Q: The target is an isomerase from Actinomycetes, possibly just one domain of it.

Target sequence: MFRVTIRGAFEELGKDEREALRTAVGSFQVGFTEAGTFTCDQSLSAFTFRCQVPAEEPDDGEHEATERAIAVLTAHGHPHRILRVGVTDMPDIKIRRKGKRG

Starting minibinder: SFEREREAAIAEMARITGRLARAVKRVQRERNIEDVKRLEYEVDLAMDKLATYMRRNGVNNPRFKRLYLRLDELLMELNDLKEELKREQQ

Co-folded model of the target and the binder:
């Protein structure tokens, strides 16, 4: 499993697009999800998009994960420019929490 | 109380974030790619833990948001360093 962070800028938003964007990303979002989450400032200009990409084939790597994360970002329909991409390989699941306390 | 639980979570995440920030500075100096990869994983896990706290206690709390954005900055710094070190191996 890969986690992809995309930093970018929204571009050329019309009135309707700005309103839709404010509704979609106006609340602070957290986590890496398959649909992705946006964090952006109140000006709706720069953003961070965090996406979780499953490995579809055994030899999928960072390049494939990047391409798929960009496709997910683009599917949201907000015109944008990509500035930086970071990929983390998350080979397995979570570390267990500390033991219970009573 | 919810307020005490929230304050404890913020204090815990602040301590973790501070420790990770110091570790990032160390790997930037030492430039060992395996240590960078290990630290990327640790920062990512800290972001998961913080996200869980934020979902429970409110995502709009400014102290939580600041810590989340700080961890994100650390992750991107590690990603950048990792890519730089990969190029140096060529």
């Amino acid at each position: 499993m890969f986690r992809v962070t995309i930093r970018g800028a929204f571009e050329e938003l019309g009135k309707d697009e700005r309103e839709a964007l404010r509704t979609a990303v106006g609340s602070f979002q957290v986590g890496f999800t398959e649909a992705g989450t946006f964090t952006c400032d109140q000006s709706l200009s720069a953003f961070t998009f965090r996406c979780q990409v499953p490995a579809e084939e055994p030899d999928d790597g960072e390049h494939e994960a990047t391409e798929r994360a960009i496709a997910v970002l683009t599917a949201h329909g907000h015109p944008h420019r990509i500035l930086r991409v970071g990929v983390t390989d998350m080979p397995d699941i979570k570390i267990r929490r500390k033991g219970k306390r009573g | 109380s919810f307020e005490r639980e929230r304050e404890a979570a913020i204090a815990e995440m602040a301590r973790i974030t501070g420790r990770l920030a110091r570790a990032v500075k160390r790997v930037q100096r030492e430039r060992n790619i395996e240590d960078v990869k290990r630290l990327e994983y640790e920062v990512d896990l800290a972001m998961d833990k913080l996200a869980t706290y934020m979902r429970r206690n409110g995502v709009n709390n400014p102290r939580f948001k600041r810590l989340y954005l700080r961890l994100d900055e650390l992750l991107m710094e590690l990603n950048d360093l990792k890519e730089e070190l990969k190029r140096e191996q060529q």

A: All structures and effects on binding discussed here are computed predictions, not experimental measurements.

Q: What does Y68L do, in the binder's third helix?

A: It ranks far worse, so the starting design remains the template. Tyr68 lies against the target's Phe28, Val30 and Arg50 and hydrogen-bonds to the backbone of Gly31. Leucine keeps only Arg50, and the binder's Met54, Arg55 and Lys65 also lose contacts with that target loop. Despite new contacts elsewhere, this suggests that the tyrosine holds the patch together.

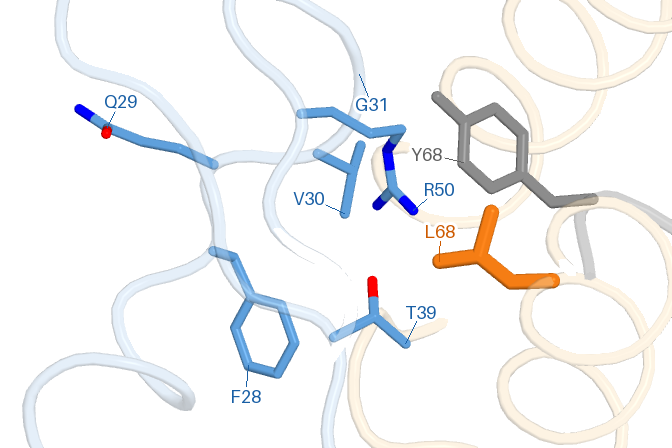
Y68L near the target's Phe28, Val30, Gly31 and Arg50, with the old side chain gray, the new one orange and target residues blue. Throughout, dashed lines are the polar contacts of just the one model drawn; the description keeps to bonds found in a majority of the models.

Q: What about Y68H/K86L?

A: This variant also ranks far worse. Histidine reaches the target's Phe28 and Arg50 but misses Val30 and the Gly31 hydrogen bond, while Leu86 gives up the lysine's salt bridge to the target's Glu62. Either loss could be responsible.

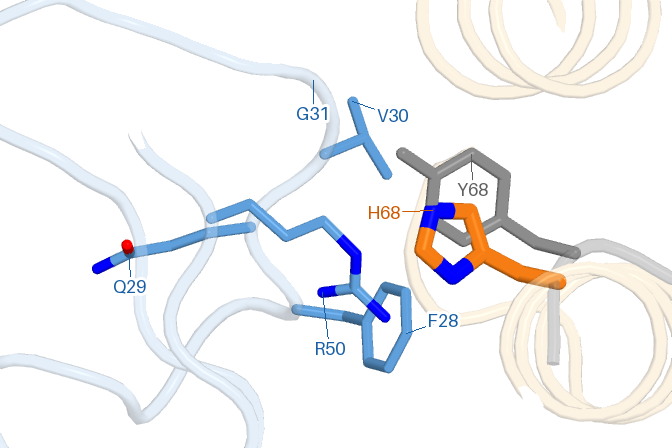
Y68H with the target's Phe28, Val30, Gly31 and Arg50.

Q: And D44N, in the second helix?

A: It ranks better and becomes the template. Asp44 forms a salt bridge with the target's Arg3 and touches Met90; asparagine hydrogen-bonds to Arg3 and keeps Met90. The binder's Asp48 already pairs with that arginine, so a neutral partner may avoid crowding negative charges together and cost less to shield from water.

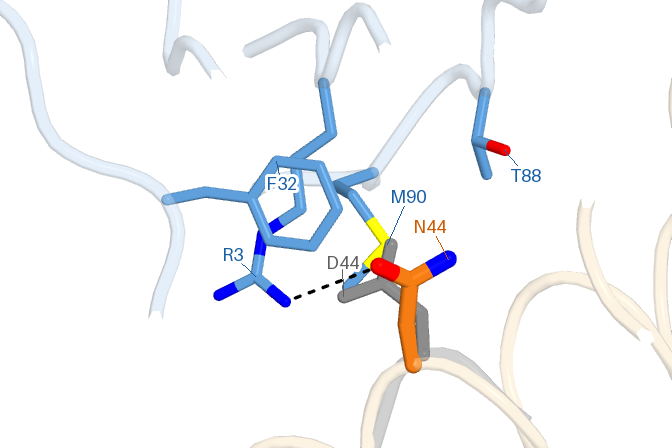
D44N among the target's Arg3, Phe32, Thr88 and Met90.

Q: How does E77R fare?

A: The ranking is about the same, and the template stays. Glu77, in the third helix, only grazes the target's Arg84, and arginine finds no lasting partner. The position seems too peripheral for a charge reversal to matter.

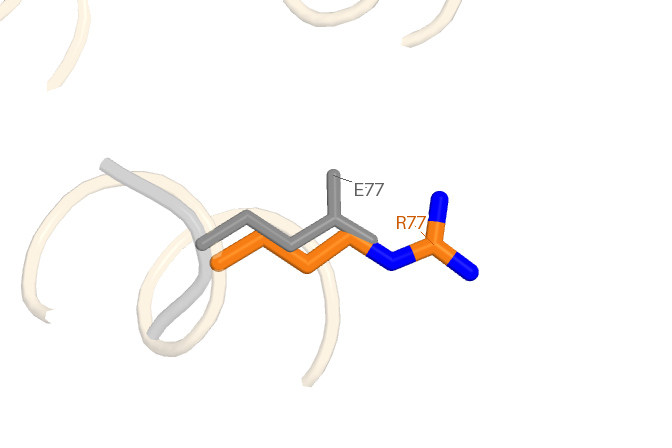
E77R, with no target residue near enough to be drawn.

Q: What happens with R55K?

A: It ranks level with the template and is not adopted. Arg55, in the second helix, rests against the target's Val30 and hydrogen-bonds to its backbone. Lysine retains the contact without the bond, which therefore appears dispensable.

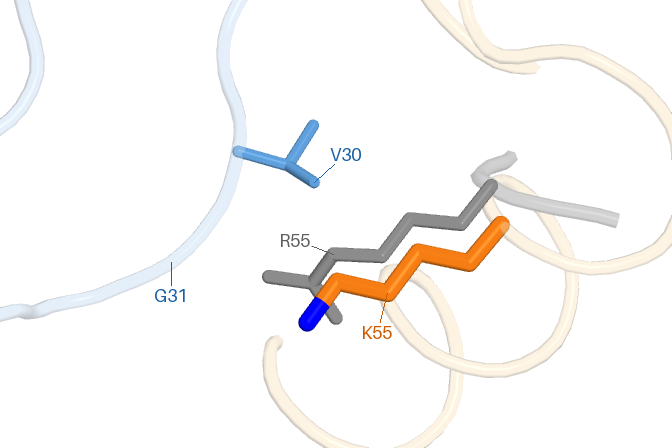
R55K beside the target's Val30 and Gly31.

Q: What comes of L69F/M76F, both in the third helix?

A: The pair ranks worse. Phe69 meets the target's Phe28 as leucine does. Phe76 keeps the methionine's contacts with the target's Thr5, Arg7 and Arg84 but loses Gly86, and the binder's Asn79 loses its hydrogen bond to the target's Thr88. A rigid ring may fit these strands less well than flexible methionine, though neither replacement is isolated.

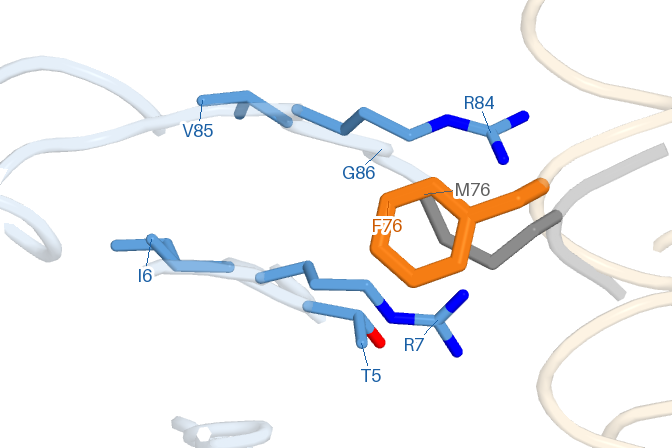
M76F with the target's Thr5, Arg7, Arg84 and Gly86.

Q: And E77D?

A: There is no real change in rank, so Glu77 stays. Aspartate turns a marginal contact with the target's Arg84 into a salt bridge. That may add little because the binder's Asp80 already pairs with this arginine.

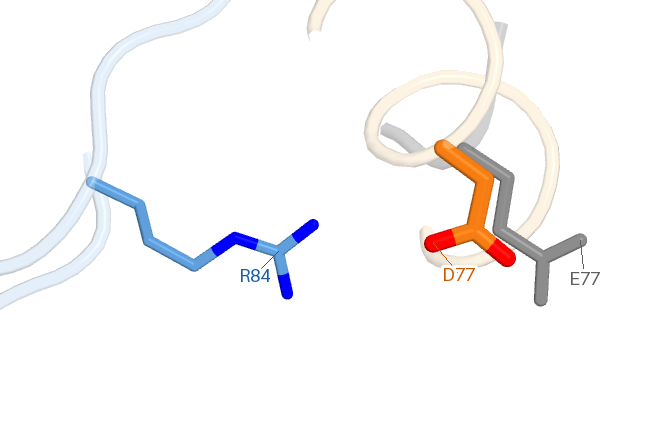
E77D next to the target's Arg84.

Q: What does D48Q do?

A: This one ranks worse. The second helix's salt bridge from Asp48 to the target's Arg3 becomes a neutral hydrogen bond. The binder's Asn44 also switches its bond from Arg3 to the target's Thr88, while Asn79 loses its own bond to that threonine. With position 44 already neutral, Arg3 probably needs the remaining acid.

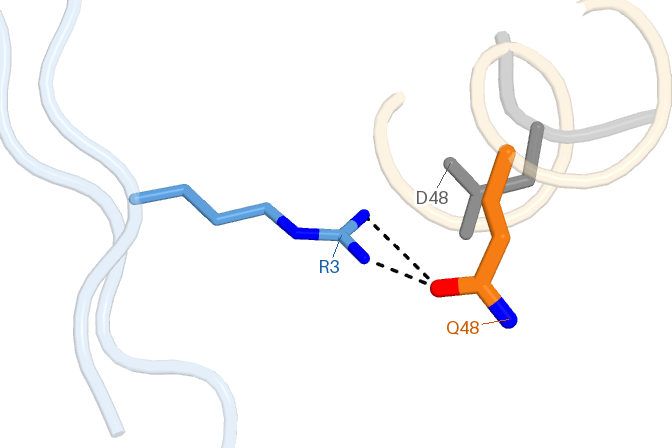
D48Q facing the target's Arg3.

Q: How about K65Y/N79L, in the third helix?

A: Together they rank worse. Tyr65 abandons the lysine's contact with the target's Phe28 for Thr39 and the Cys40 backbone, and the binder's Met54 and Tyr68 lose Phe28 too. Leu79 still touches the target's Gly86, but lacks the asparagine's hydrogen bonds to Thr88 and the Val87 backbone. Both sites are disturbed, so the cause is uncertain.

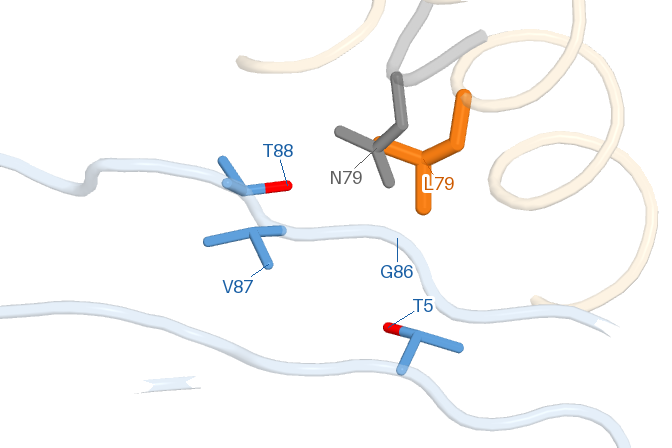
N79L near the target's Gly86, Val87 and Thr88.

Q: What is the effect of R55W?

A: Its rank roughly matches the template's, and Arg55 is retained. Tryptophan loses both the contact and the backbone hydrogen bond with the target's Val30, with nothing stable in exchange. As with lysine, the result suggests that this position contributes little.

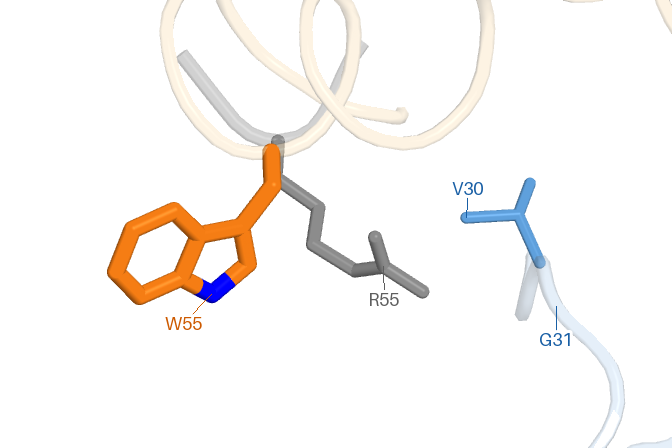
R55W with the target's Val30 and Gly31.

Q: What about E40M/E73D?

A: The variant ranks better and is the new template, carrying D44N along. Glu40 sits against the target's Thr88, whereas methionine only brushes Val87 and Thr88. Glu73 scarcely reaches the target's Arg7, but aspartate forms a salt bridge with it. The binder's Asn44 also gains a hydrogen bond to the target's Thr88, while Asn79 trades that partner for the Val85 backbone. The bridge or this rearrangement could help, but neither replacement can take the credit alone.

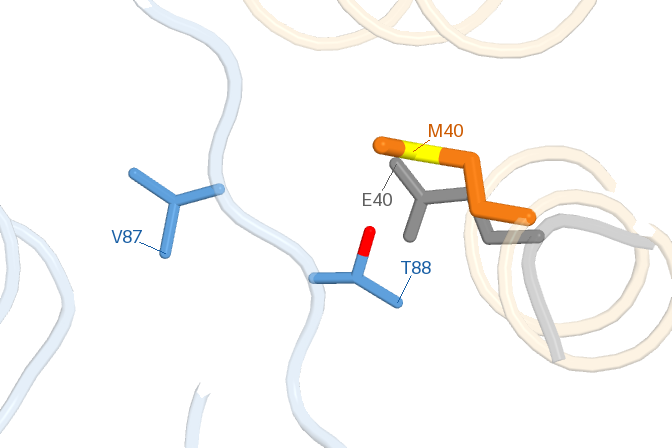
E40M beside the target's Val87 and Thr88.

Q: And Y41V, in the second helix?

A: It ranks about the same, leaving the template as it is. Valine touches the target's Met90 and Pro91 just as tyrosine does, so a small nonpolar side chain appears sufficient.

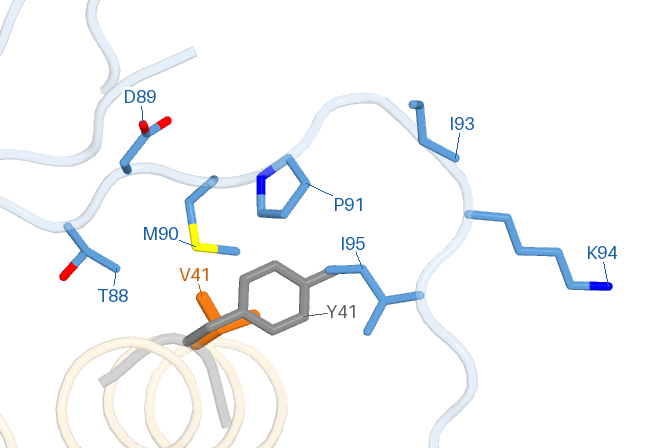
Y41V near the target's Met90 and Pro91.

Q: How does D72S/L75F turn out?

A: The ranking hardly moves, and neither replacement is kept. Ser72 substitutes hydrogen bonds for the aspartate's salt bridges to the target's Arg7 and Arg50. Phe75 settles against the target's Thr5 and Gly86, where Leu75 is only loosely in touch with the surface. Added packing might offset the lost charge, or both effects might be small.

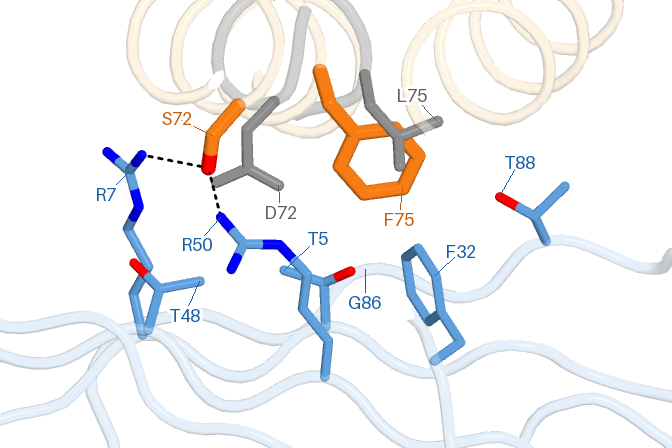
D72S/L75F with the target's Thr5, Arg7, Arg50 and Gly86.

Q: What does D72H do?

A: It ranks worse. Histidine contacts the target's Thr5, Thr48 and Arg50 and hydrogen-bonds to Arg50, but the aspartate's salt bridges are gone. The binder's Asn60 also loses its bond to the backbone of the target's Phe28. Unlike serine, histidine does not engage Arg7, which suggests that a small side chain serving both arginines fits best.

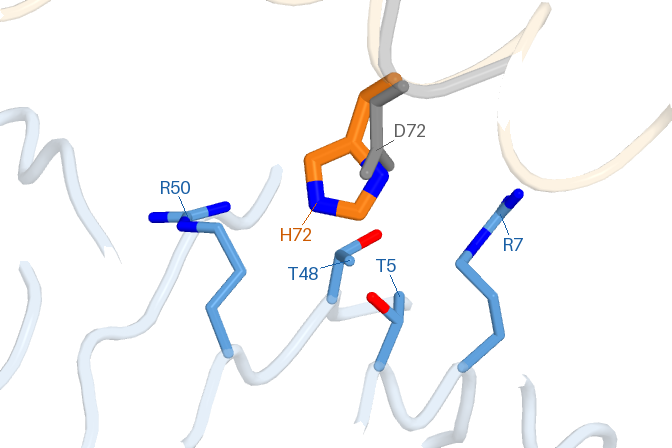
D72H among the target's Thr5, Arg7, Thr48 and Arg50.

Q: And V59E/M76I?

A: This combination ranks worse. Position 59, in a binder loop, only skims the target's Phe28 either way. Ile76 keeps the target's Thr5 and Arg84 and adds Val85, but loses Arg7, Gly86 and a backbone hydrogen bond to Arg84. The binder's Asp72 also loses its bridge to Arg7. Branched isoleucine may lack methionine's reach, although Glu59 could contribute.

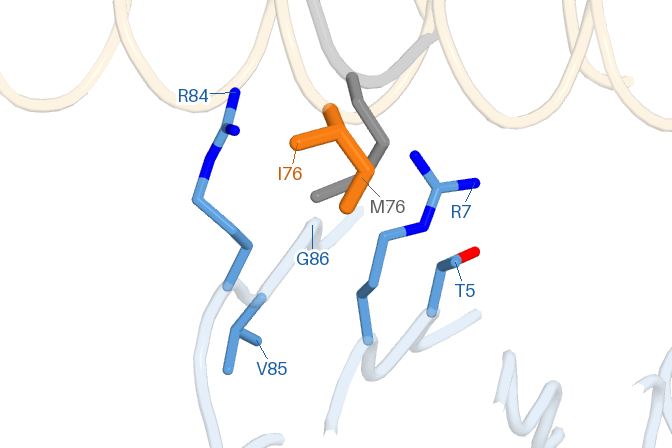
M76I with the target's Thr5, Arg7, Arg84, Val85 and Gly86.

Q: What happens with Y68M/L69I?

A: It ranks far worse than the template. Met68 retains only a faint contact with the target's Arg50, losing Phe28, Val30 and the Gly31 bond. Ile69 also leaves Phe28 and merely grazes the target's Arg7. Losing the hold on that loop is the likely cause, as with Y68L, though both replacements take part.

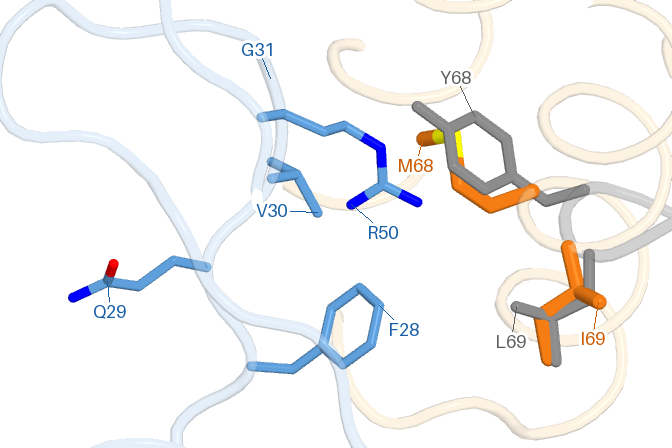
Y68M/L69I near the target's Phe28, Val30, Gly31 and Arg50.

Q: How about R55E/D73N?

A: The two rank about even with the template, which is unchanged. Glu55 loses the backbone bond to the target's Val30 and nearly all contact with it. Asn73 exchanges the salt bridge to the target's Arg7 for a hydrogen bond, so a charge at 73 does not seem essential.

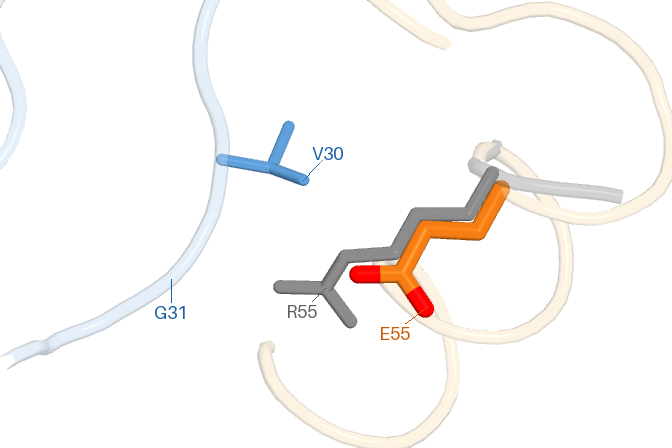
R55E beside the target's Val30 and Gly31.

Q: And Y68H/N79Q?

A: The variant ranks worse. His68 touches the target's Phe28 and hydrogen-bonds to Arg50, but again misses Val30 and Gly31. The longer Gln79 keeps the target's Gly86 and the Val87 backbone bond while losing the one to Val85. The binder's Asp72 loses its bridge to the target's Arg7 as well. How the two replacements share the cost is unclear.

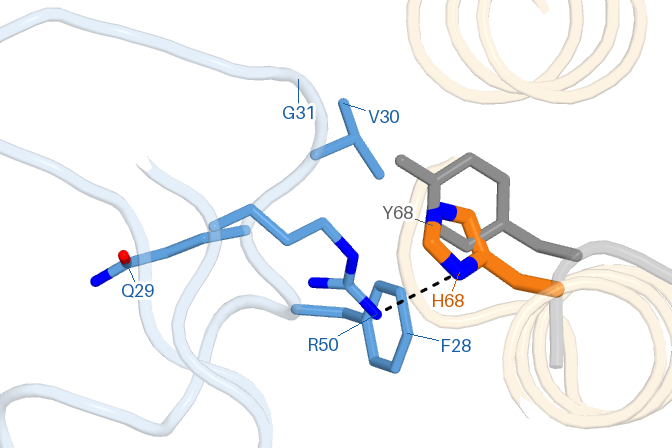
Y68H alongside the target's Phe28, Val30, Gly31 and Arg50.

Q: Which design comes out best overall?

A: The template carrying E40M/D44N/E73D, which ranks far better than the start and has a confidently predicted interface.

Final sequence: SFEREREAAIAEMARITGRLARAVKRVQRERNIEDVKRLMYEVNLAMDKLATYMRRNGVNNPRFKRLYLRLDDLLMELNDLKEELKREQQ

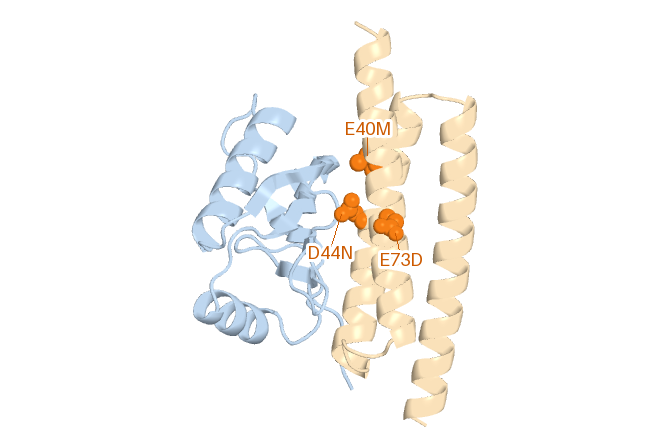
The final complex, with the target pale blue, the binder pale orange and side chains that differ from the start as orange spheres.

Q: What does this target want from a binder?

A: The predictions most clearly favor tyrosine at binder position 68, with its ring against the target's Phe28, Val30 and Arg50 and a hydrogen bond to the Gly31 backbone. The binder's Met54, Lys65 and Leu69 surround the same target loop.

Along the target's strands, they favor small polar partners for the arginines: neutral Asn44 beside acidic Asp48 for Arg3, and Asp72 for Arg7 and Arg50. Asp73, also facing Arg7, helps when introduced with Met40. Flexible Met76 and backbone-bonding Asn79 look worth keeping, though that evidence comes from paired replacements. Binder positions 41, 55 and 77 tolerate the alternatives tried.

The predictions argue against replacing Tyr68, neutralizing Asp48 alongside Asn44, or putting histidine at 72, and more tentatively against a ring or branched side chain at 76 and leucine or glutamine at 79.